# A nanobody against a Paenibacillus BsuPI domain

The starting design is a nanobody (VHH) that brings all three CDRs and part of its framework against one face of the target, an intracellular proteinase inhibitor BsuPI domain-containing protein from Paenibacillus.

Target sequence: MPKYTHANSANEGTFTPFLITDKEVVLTSVIAMHVSPGNRIILQMEVGWEKPMNWDMGEIEIVLRKDAPDGPVVYWTLESCFVSAHTIVEQVEIGENPVHVYYLSVLSSEHRAIIVGPYLLKCTVME

Starting nanobody: EVQLVESGGGVVQPGGSLRLSCVASRISVGDNVMAWYRQTPGNQRDWLATIYSSGKLMYADSVKGRFTVSRDNAKNTVYLQMNSLRPEDTALYYCRDRSGRYWGQGTLVTVSS

Backbone model:
């Protein structure tokens, strides 16, 4: 049974789409509160993105970091698309402290991704 | 077509070490992003470590300090050195490249208690 939830998002059209590079960019963050040791923390991540016109295939790395924007990496994936994608991924963490912060960031080492939205990071603390 | 072949798995005691190998064909490991994953039955694959073409390394927090990824470009091989193994490290281990949409057979690591 969920005992706490927090989400942050940006809808398509609420920001100017931007090309990402090999330099990691933090999209958003969430705070997991009311955590008891051993609670499961479900992190749901969504990133809407598209390939730049000068590539035949888009490529994006999605990273979840714990406690600081440059903190320990707890999730990483490499995804591709031929036109555009709404990438939805999930990670489960085990709570250790009463409060944990998680950061959703993205990068593309060959500049093969434009962030268009929506994007979302949601945490759910389970008893 | 790209092929990645994992090997080096086996049975070890807790606290032991193993080195896994991933031999690649039709791509250069030195020009690609290569990553290691593992999977237990009934669960999703867990990401463990990534090596970039530049040689930059990234590790999942759960294995940082125990696992080390490296490569030998002359042998077109990526390695995963696993130290201080625990029973929870028992899994089927896989490597992937940048373009990889395919999961091979993997190599089985069993850490017996």
């Amino acid at each position: 049974m969920p005992k706490y939830t927090h989400a942050n998002s940006a809808n398509e059209g609420t920001f100017t789409p931007f090309l990402i590079t090999d330099k990691e960019v933090v999209l958003t963050s969430v705070i997991a509160m009311h955590v008891s040791p051993g609670n499961r923390i479900i992190l749901q991540m969504e990133v809407g993105w598209e390939k730049p016109m000068n590539w035949d295939m888009g490529e994006i790395e999605i990273v979840l970091r714990k406690d600081a924007p440059d903190g320990p990496v707890v999730y990483w994936t490499l995804e591709s698309c031929f036109v555009s994608a709404h990438t939805i991924v999930e990670q489960v963490e085990i709570g250790e402290n009463p409060v944990h912060v998680y950061y959703l960031s993205v990068l593309s080492s060959e500049h093969r991704a434009i962030i268009v939205g929506p994007y979302l990071l949601k945490c759910t603390v389970m008893e | 077509e790209v092929q990645l072949v994992e090997s080096g798995g086996g049975v070890v005691q807790p606290g032991g070490s193993l080195r896994l190998s991933c031999v690649a064909s039709r791509i250069s490991v030195g020009d690609n992003v290569m990553a290691w994953y593992r999977q237990t039955p009934g669960n999703q694959r867990d990401w463990l470590a990534t090596i970039y073409s530049s040689g930059k390394l990234m590790y999942a927090d759960s294995v940082k300090g125990r696992f080390t990824v490296s490569r030998d470009n002359a042998k077109n091989t990526v390695y995963l050195q696993m130290n201080s193994l625990r029973p929870e490290d028992t899994a089927l281990y896989y490597c992937r490249d940048r373009s990889g949409r395919y999961w091979g057979q993997g190599t089985l690591v069993t850490v017996s208690s």

Numbering is sequential along each chain and follows no antibody scheme. All structures here are modeled, and the effects on binding are estimates that no experiment has tested.

The nanobody gathers Val33 and Ala35 of CDR1, framework Trp47, and Thr50 and Met58 of CDR2 around target Trp76, which lies on a strand. On one side, its Trp47 and Met58 reach target Val73, with Trp47 also touching Tyr75, while its framework Asp61 rests on target Pro72 and makes a main-chain hydrogen bond with Val73. The other side is acidic. There the binder's Tyr52 hydrogen-bonds to target Glu61, and its CDR3 Arg98 forms salt bridges with target Glu59 and Glu110, lying against Leu78 and near the like charge of Arg112.

Mutations are always in the nanobody. Each design is built on and compared with the template, meaning the best design up to that point.

## CDR2 beside target Val73 and Trp76

Tyr59Leu is predicted to be favorable for binding. The aromatic ring in CDR2 only grazes target Val73, and the smaller leucine does the same. Elsewhere, binder Ala35 eases off target Trp76, and binder Arg98 keeps its salt bridge to target Glu59 but no longer packs against it. These contacts do not explain the gain. Leu59 enters the template.

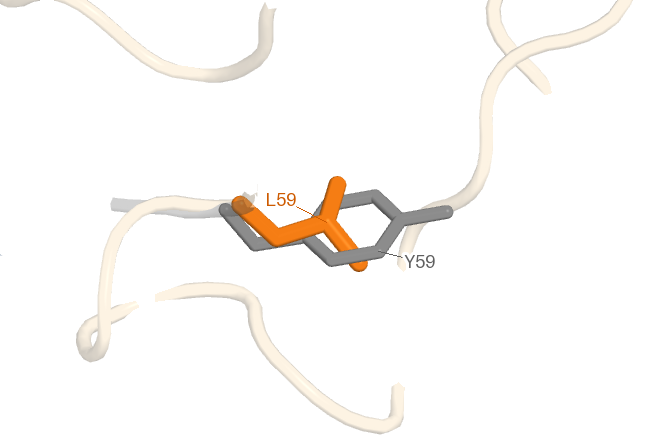
Tyr59Leu, with no target residue near enough to draw; in the close-ups the old side chain is gray, the new one orange and target residues blue. Each close-up shows one of several predicted models, with close polar atoms joined by dashes; a bond that most other predictions lack is treated as absent in the text.

With Thr50Tyr, the binder's predicted hold on the target is far looser. Threonine lies directly against target Trp76, whereas the tyrosine variant finds no reliable pose. A phenol ring is probably too much for a space that a short side chain already fills.

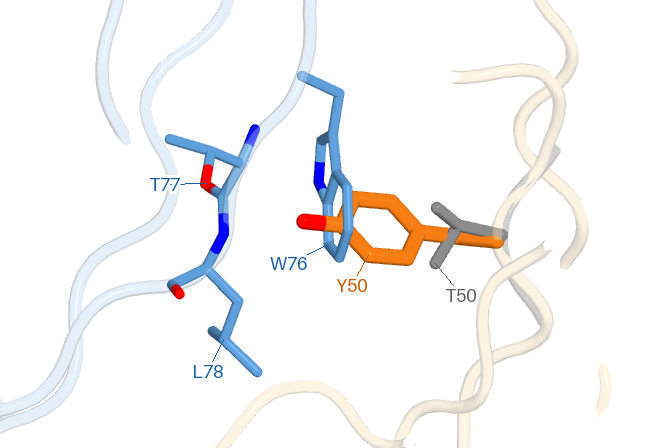
Thr50Tyr laid onto the template's pose, with target Trp76, Thr77 and Leu78.

The Met58Val variant's modeled interaction loses a great deal of strength against the template. Methionine spans target Val73 and Trp76, and with valine the complex cannot be placed with confidence. Valine is hydrophobic too, but it is short and branches near the backbone, so it probably cannot follow the same path.

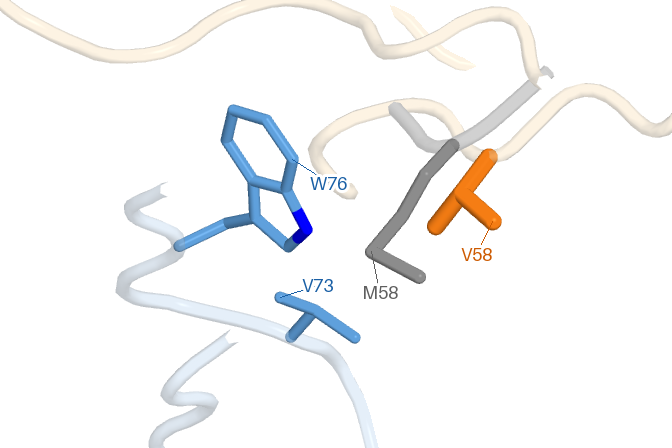
Met58Val with target Val73 and Trp76.

## CDR2 and CDR3 at the acidic edge

Tyr52His/Arg98Phe is predicted to be roughly neutral for binding. Histidine keeps the hydrogen bond to target Glu61, but loses the tyrosine's packing there and a hydrogen bond it makes to Trp76 in this template. Phe98 gives up the salt bridge to target Glu59, removes the like charge near Arg112, and lies against Trp76 as well as Leu78. Gains and losses may cancel, and the template stays as it is.

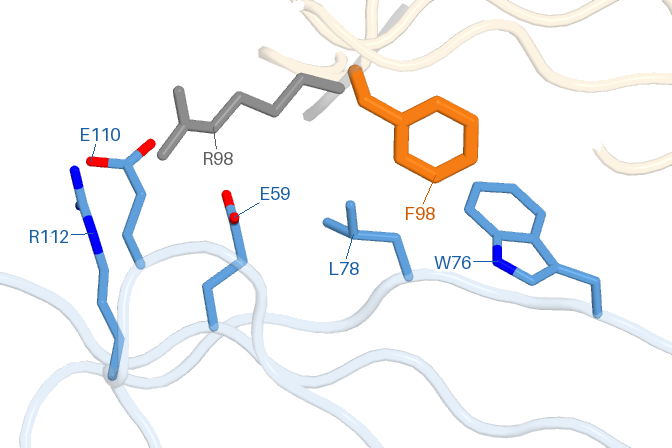
Arg98Phe with target Glu59, Trp76, Leu78, Glu110 and Arg112.

Leu59Met/Arg98Asn leaves the expected hold far looser, with no trustworthy pose. Binder Leu59 has little contact to lose, while Arg98 supplies a salt bridge to target Glu59 and packing on Leu78. A short, neutral asparagine would be a poor substitute for either, though the two mutations cannot be separated here.

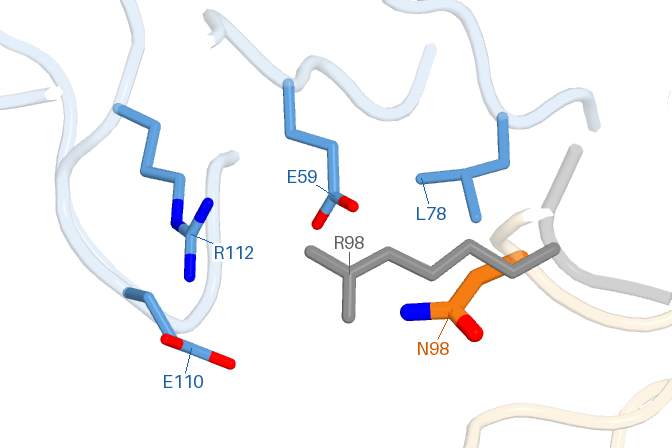
Arg98Asn with target Glu59, Leu78, Glu110 and Arg112.

## Around the ring of target Trp76

For Val33Pro/Thr50Tyr, the computed interaction is much weaker than the template's, and the binding mode becomes uncertain. Binder Val33 normally covers target Trp76 and Leu78, and proline could distort CDR1 there. But Thr50Tyr is heavily penalized alone, so we learn little about the proline.

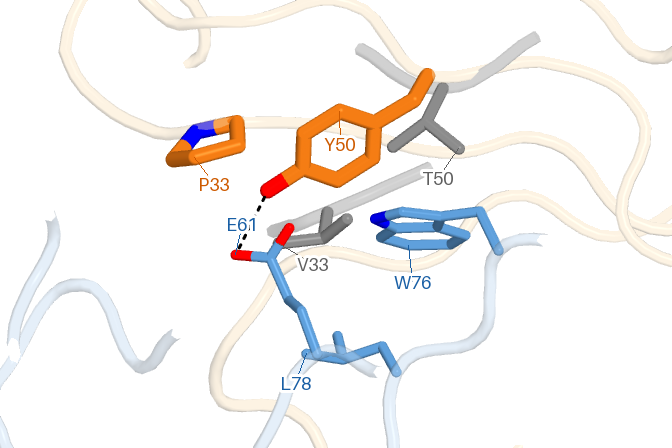
Val33Pro/Thr50Tyr with target Glu61, Trp76 and Leu78.

Thr50Ser/Leu59Ile comes out about neutral for predicted binding. Serine still lies against target Trp76, and isoleucine, like leucine, only brushes Val73. Binder Ala35 regains its packing on Trp76, while binder Val33 leaves target Leu78 and binder Met58 leaves Val73. These conservative replacements seem merely to redistribute contacts, and neither is kept.

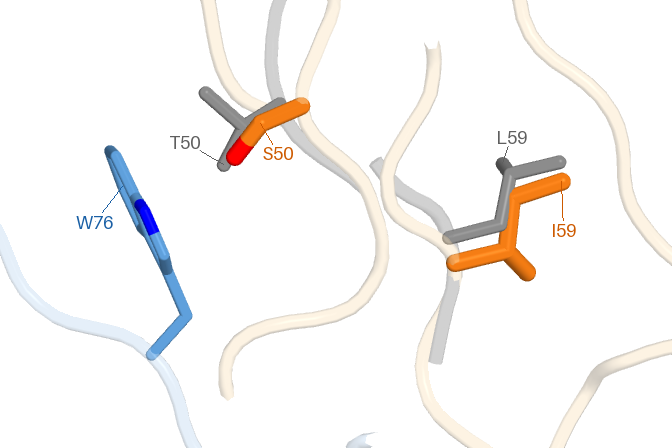
Thr50Ser/Leu59Ile with target Trp76.

Ala35Gly makes the modeled hold much looser. The alanine is only in marginal contact with target Trp76, yet without its methyl group no convincing complex forms. So faint a contact hardly accounts for the result; glycine may leave a cavity or make the base of CDR1 too flexible.

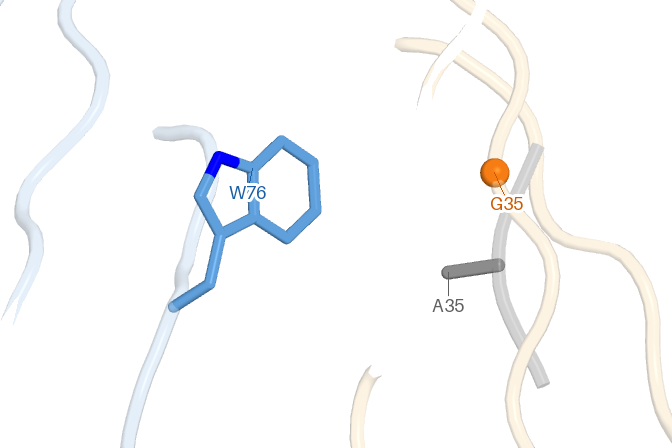
Ala35Gly with target Trp76.

## Opposite target Glu61

The Tyr52Glu variant's predicted interaction loses much of its strength, and its position on the target is unresolved. The template's tyrosine packs against target Glu61 and hydrogen-bonds to both it and Trp76. Glutamate removes the ring and would put one carboxylate beside another, so repulsion is a likely contributor.

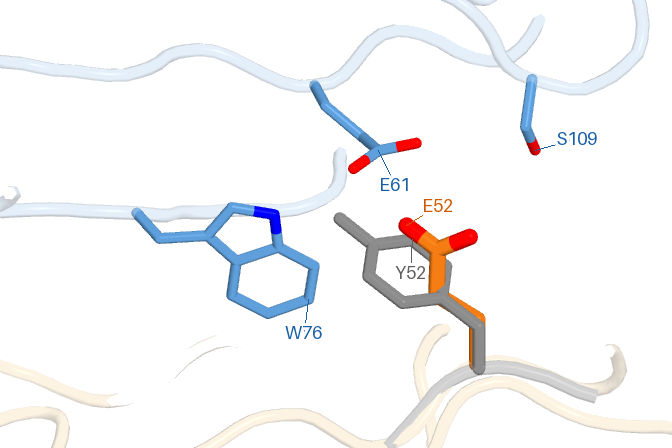
Tyr52Glu laid onto the template's pose, with target Glu61, Trp76 and Ser109.

Tyr52Phe is predicted to be strongly unfavorable for binding, again without a dependable pose. This mutation keeps the ring and removes only the hydroxyl, which points to hydrogen bonding with target Glu61 as the important feature. That fits the histidine design, which keeps the bond and holds level, albeit alongside a second mutation.

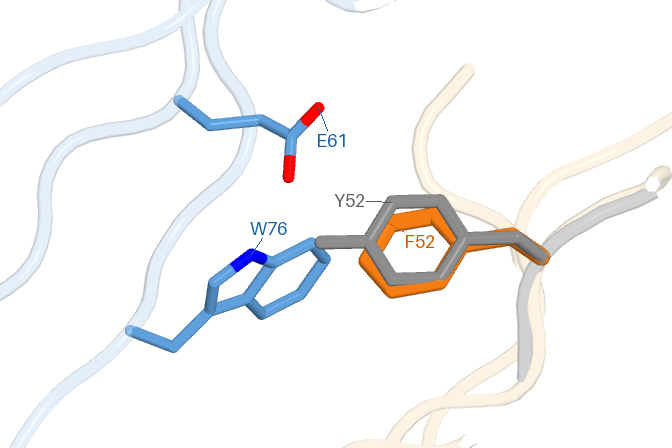
Tyr52Phe laid onto the template's pose, with target Glu61 and Trp76.

## CDR1 and CDR2 along the Trp76 strand

With Ala35Ser, the predicted hold is tighter. Serine adds a hydroxyl but sits as lightly on target Trp76 as alanine does. The one listed difference in contacts is that binder Arg98 no longer lies near target Arg112. That may ease some repulsion, but there is no direct contact to explain the gain. Ser35 joins Leu59 in the template.

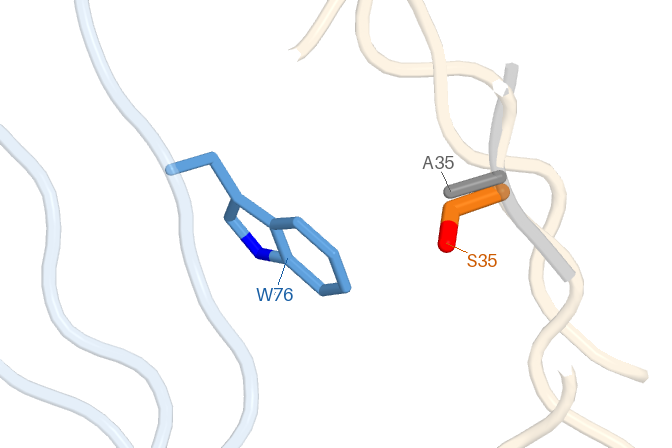
Ala35Ser with target Trp76.

The modeled interaction of the Met58Phe variant falls far below the template's. Methionine's contacts with target Val73 and Trp76 give way to an ill-defined complex. Since both a smaller and a larger hydrophobic residue fare badly, the site probably depends on methionine's slender, flexible shape.

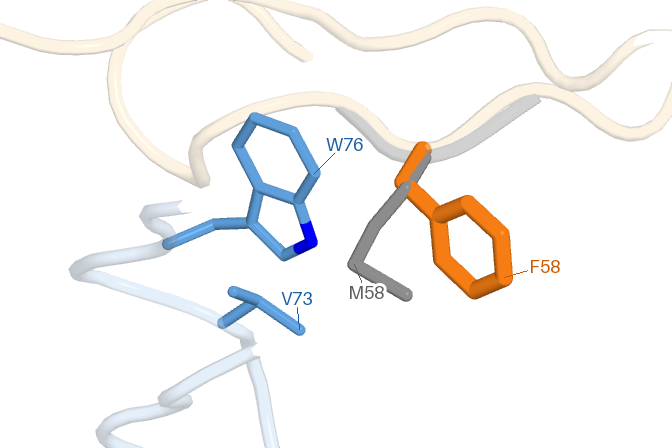
Met58Phe laid onto the template's pose, with target Val73 and Trp76.

Val33Arg/Leu59Met is predicted to be strongly favorable for binding. Valine offers only nonpolar contact with target Trp76 and Leu78. Arginine gives up Trp76 but stays on Leu78, forms salt bridges with target Glu59 and Glu61, and hydrogen-bonds to Ser109. Binder Met59 remains peripheral, just skimming target Val73.

Around them, binder Tyr52 picks up target Leu107, binder Trp47 leaves target Tyr75, and binder Arg98, now paired with target Glu110, is near Arg112 again. A long, positive side chain among the glutamates is the likeliest source of the gain, although neither mutation is tested alone. Both pass into the template, alongside Ser35.

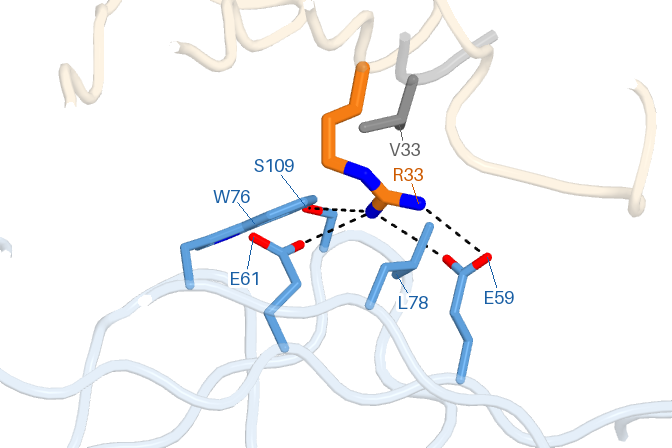
Val33Arg with target Glu59, Glu61, Trp76, Leu78 and Ser109.

## The CDRs from target Val73 to Glu110

Ser99Ile loosens the expected hold. This CDR3 serine sits at the fringe of target Glu59, and isoleucine makes no consistent contact at all. A branched hydrocarbon may suit this charged rim less well than a small polar group, but the contacts say little.

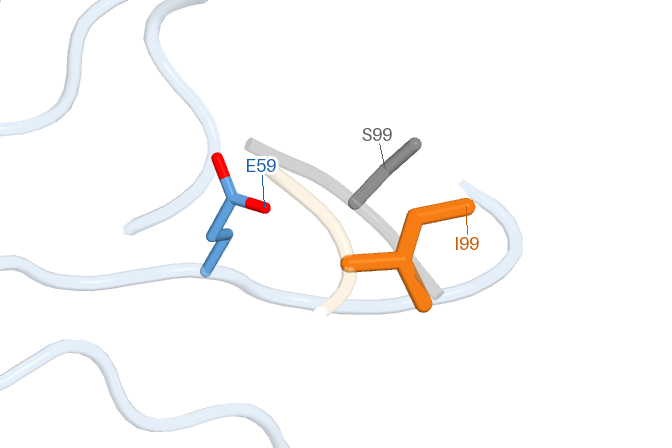
Ser99Ile with target Glu59.

Thr50Met/Tyr52Phe costs the predicted interaction a great deal of strength and leaves no credible pose. Methionine puts a longer chain where threonine meets target Trp76, and phenylalanine cannot make the tyrosine's hydrogen bond to target Glu61. Tyr52Phe is already very costly alone on an earlier template, so the methionine's share is unknown.

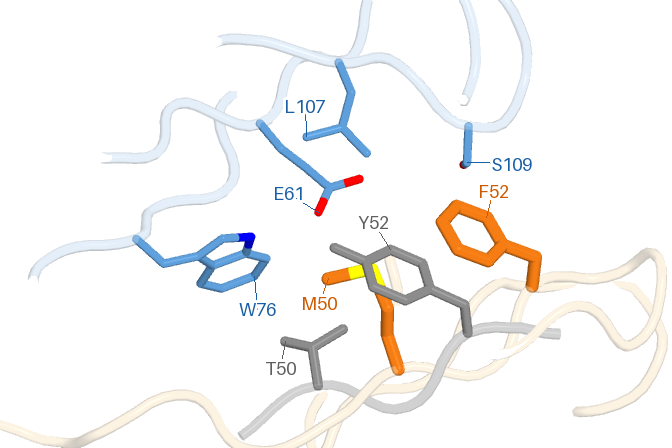
Thr50Met/Tyr52Phe with target Glu61, Trp76, Leu107 and Ser109.

Met58Leu/Ser99Asn is computed to be highly unfavorable for binding. Leucine still meets target Val73 and Trp76, as methionine does, while asparagine loses the serine's light touch on target Glu59. Binder Tyr52 also slips off target Leu107. These modest differences do not explain so large a drop, and either mutation could be responsible.

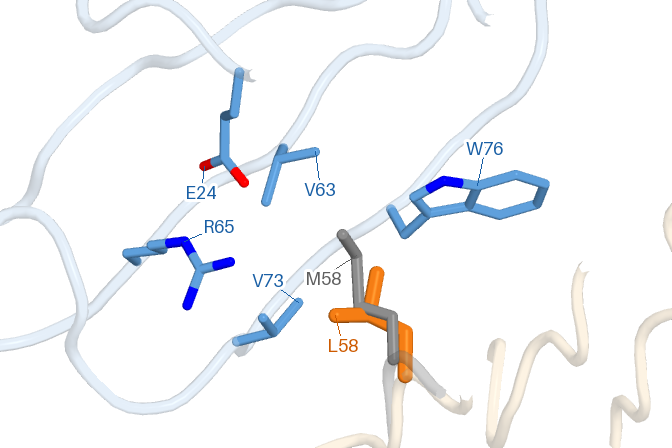
Met58Leu with target Glu24, Val63, Arg65, Val73 and Trp76.

With Ser35Leu/Arg98Asn, the modeled hold is far looser. Ser35 packs against target Trp76 in this template, and leucine does too, with considerably more bulk. Asn98 escapes the like charge of target Arg112 but reduces the salt bridge with Glu110 to a hydrogen bond, and binder Tyr52 loses target Leu107. Crowding, the lost charge pair or both could be at work.

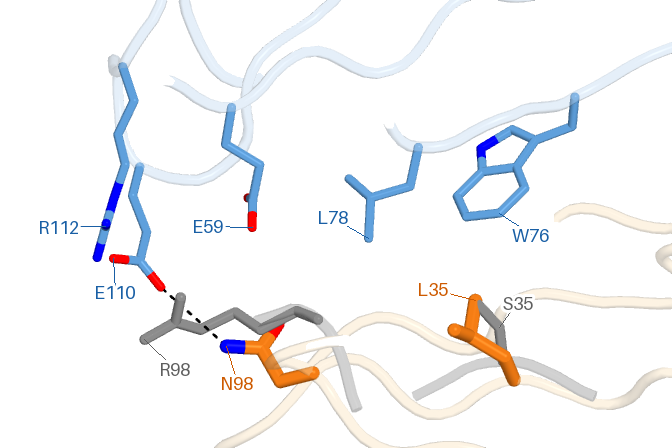
Ser35Leu/Arg98Asn with target Glu59, Trp76, Leu78, Glu110 and Arg112.

The Tyr52Trp/Met58Pro variant's predicted interaction is far weaker than the template's, with no well-defined placement. Tryptophan changes the size and hydrogen-bonding geometry of the ring that meets target Glu61 and Leu107. Proline constrains the backbone and lacks methionine's reach toward target Val73 and Trp76. Their effects cannot be told apart.

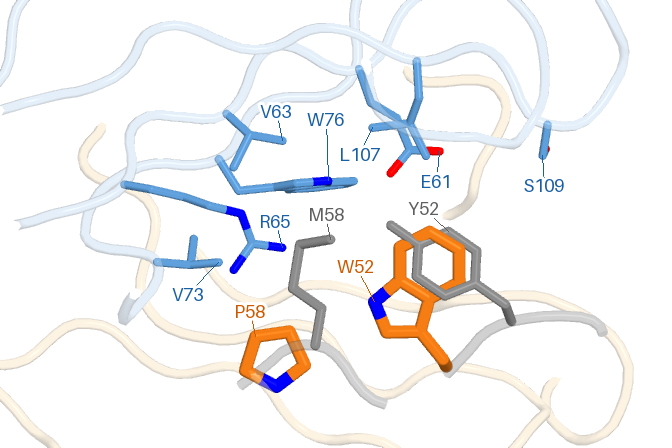
Tyr52Trp/Met58Pro with target Glu61, Val63, Arg65, Val73, Trp76, Leu107 and Ser109.

Arg33Tyr is predicted to be very unfavorable for binding. Tyrosine looks comfortable: it hydrogen-bonds to target Glu61 and Ser109 and lies against Glu61, Trp76 and Leu78. Binder Asp61 even gains a salt bridge to target Lys66, though binder Tyr52 leaves target Leu107. But the arginine's salt bridges to target Glu59 and Glu61 are gone, suggesting that hydrogen bonds and packing cannot replace positive charge here.

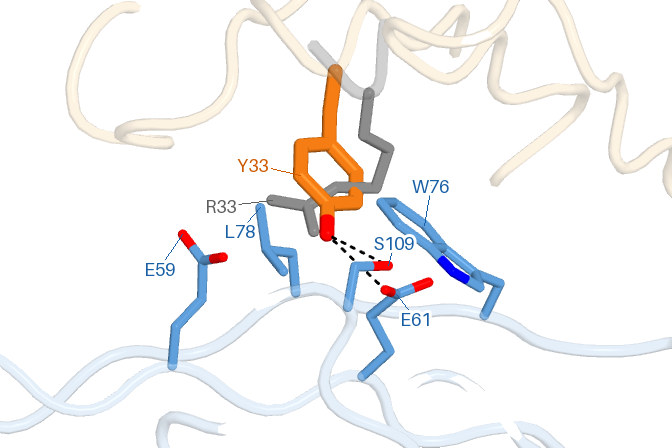
Arg33Tyr with target Glu59, Glu61, Trp76, Leu78 and Ser109.

## What the target asks of a binder

The best design overall carries Val33Arg/Ala35Ser/Tyr59Met relative to the start. It is predicted to bind far better than the starting nanobody, with moderate confidence in the modeled interface.

Final nanobody: EVQLVESGGGVVQPGGSLRLSCVASRISVGDNRMSWYRQTPGNQRDWLATIYSSGKLMMADSVKGRFTVSRDNAKNTVYLQMNSLRPEDTALYYCRDRSGRYWGQGTLVTVSS

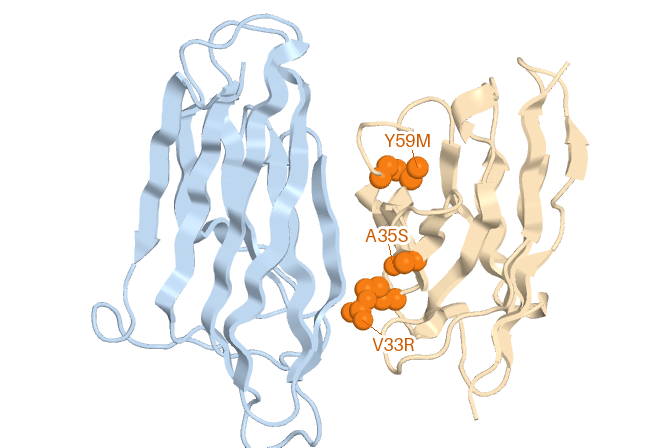
The whole final complex, with the target pale blue, the binder pale orange and the side chains that differ from the start as orange spheres.

The predictions favor a close fit around target Trp76, flanked by positive and hydrogen-bonding groups facing the glutamates. On the acidic side, they favor arginine at binder position 33, pairing with target Glu59 and Glu61, and a hydrogen-bond donor at 52, where tyrosine serves and histidine may. Arginine at 98 pairs with target Glu110, though phenylalanine is tolerated together with His52 on an earlier template.

Around Trp76, they favor small side chains at binder positions 35 and 50, with serine preferred at 35 and threonine or perhaps serine at 50. Methionine at 58 spans target Val73 and Trp76. Binder Trp47 and Asp61 support the Val73 end but are never varied. Position 59 makes little contact, and the best design's methionine there has no demonstrated advantage over leucine.

The models argue against tyrosine at binder position 33 or 50, glycine at 35, glutamate or phenylalanine at 52, valine or phenylalanine at 58, and isoleucine at 99. Asparagine at 98 is also suspect, although it only ever appears with another mutation.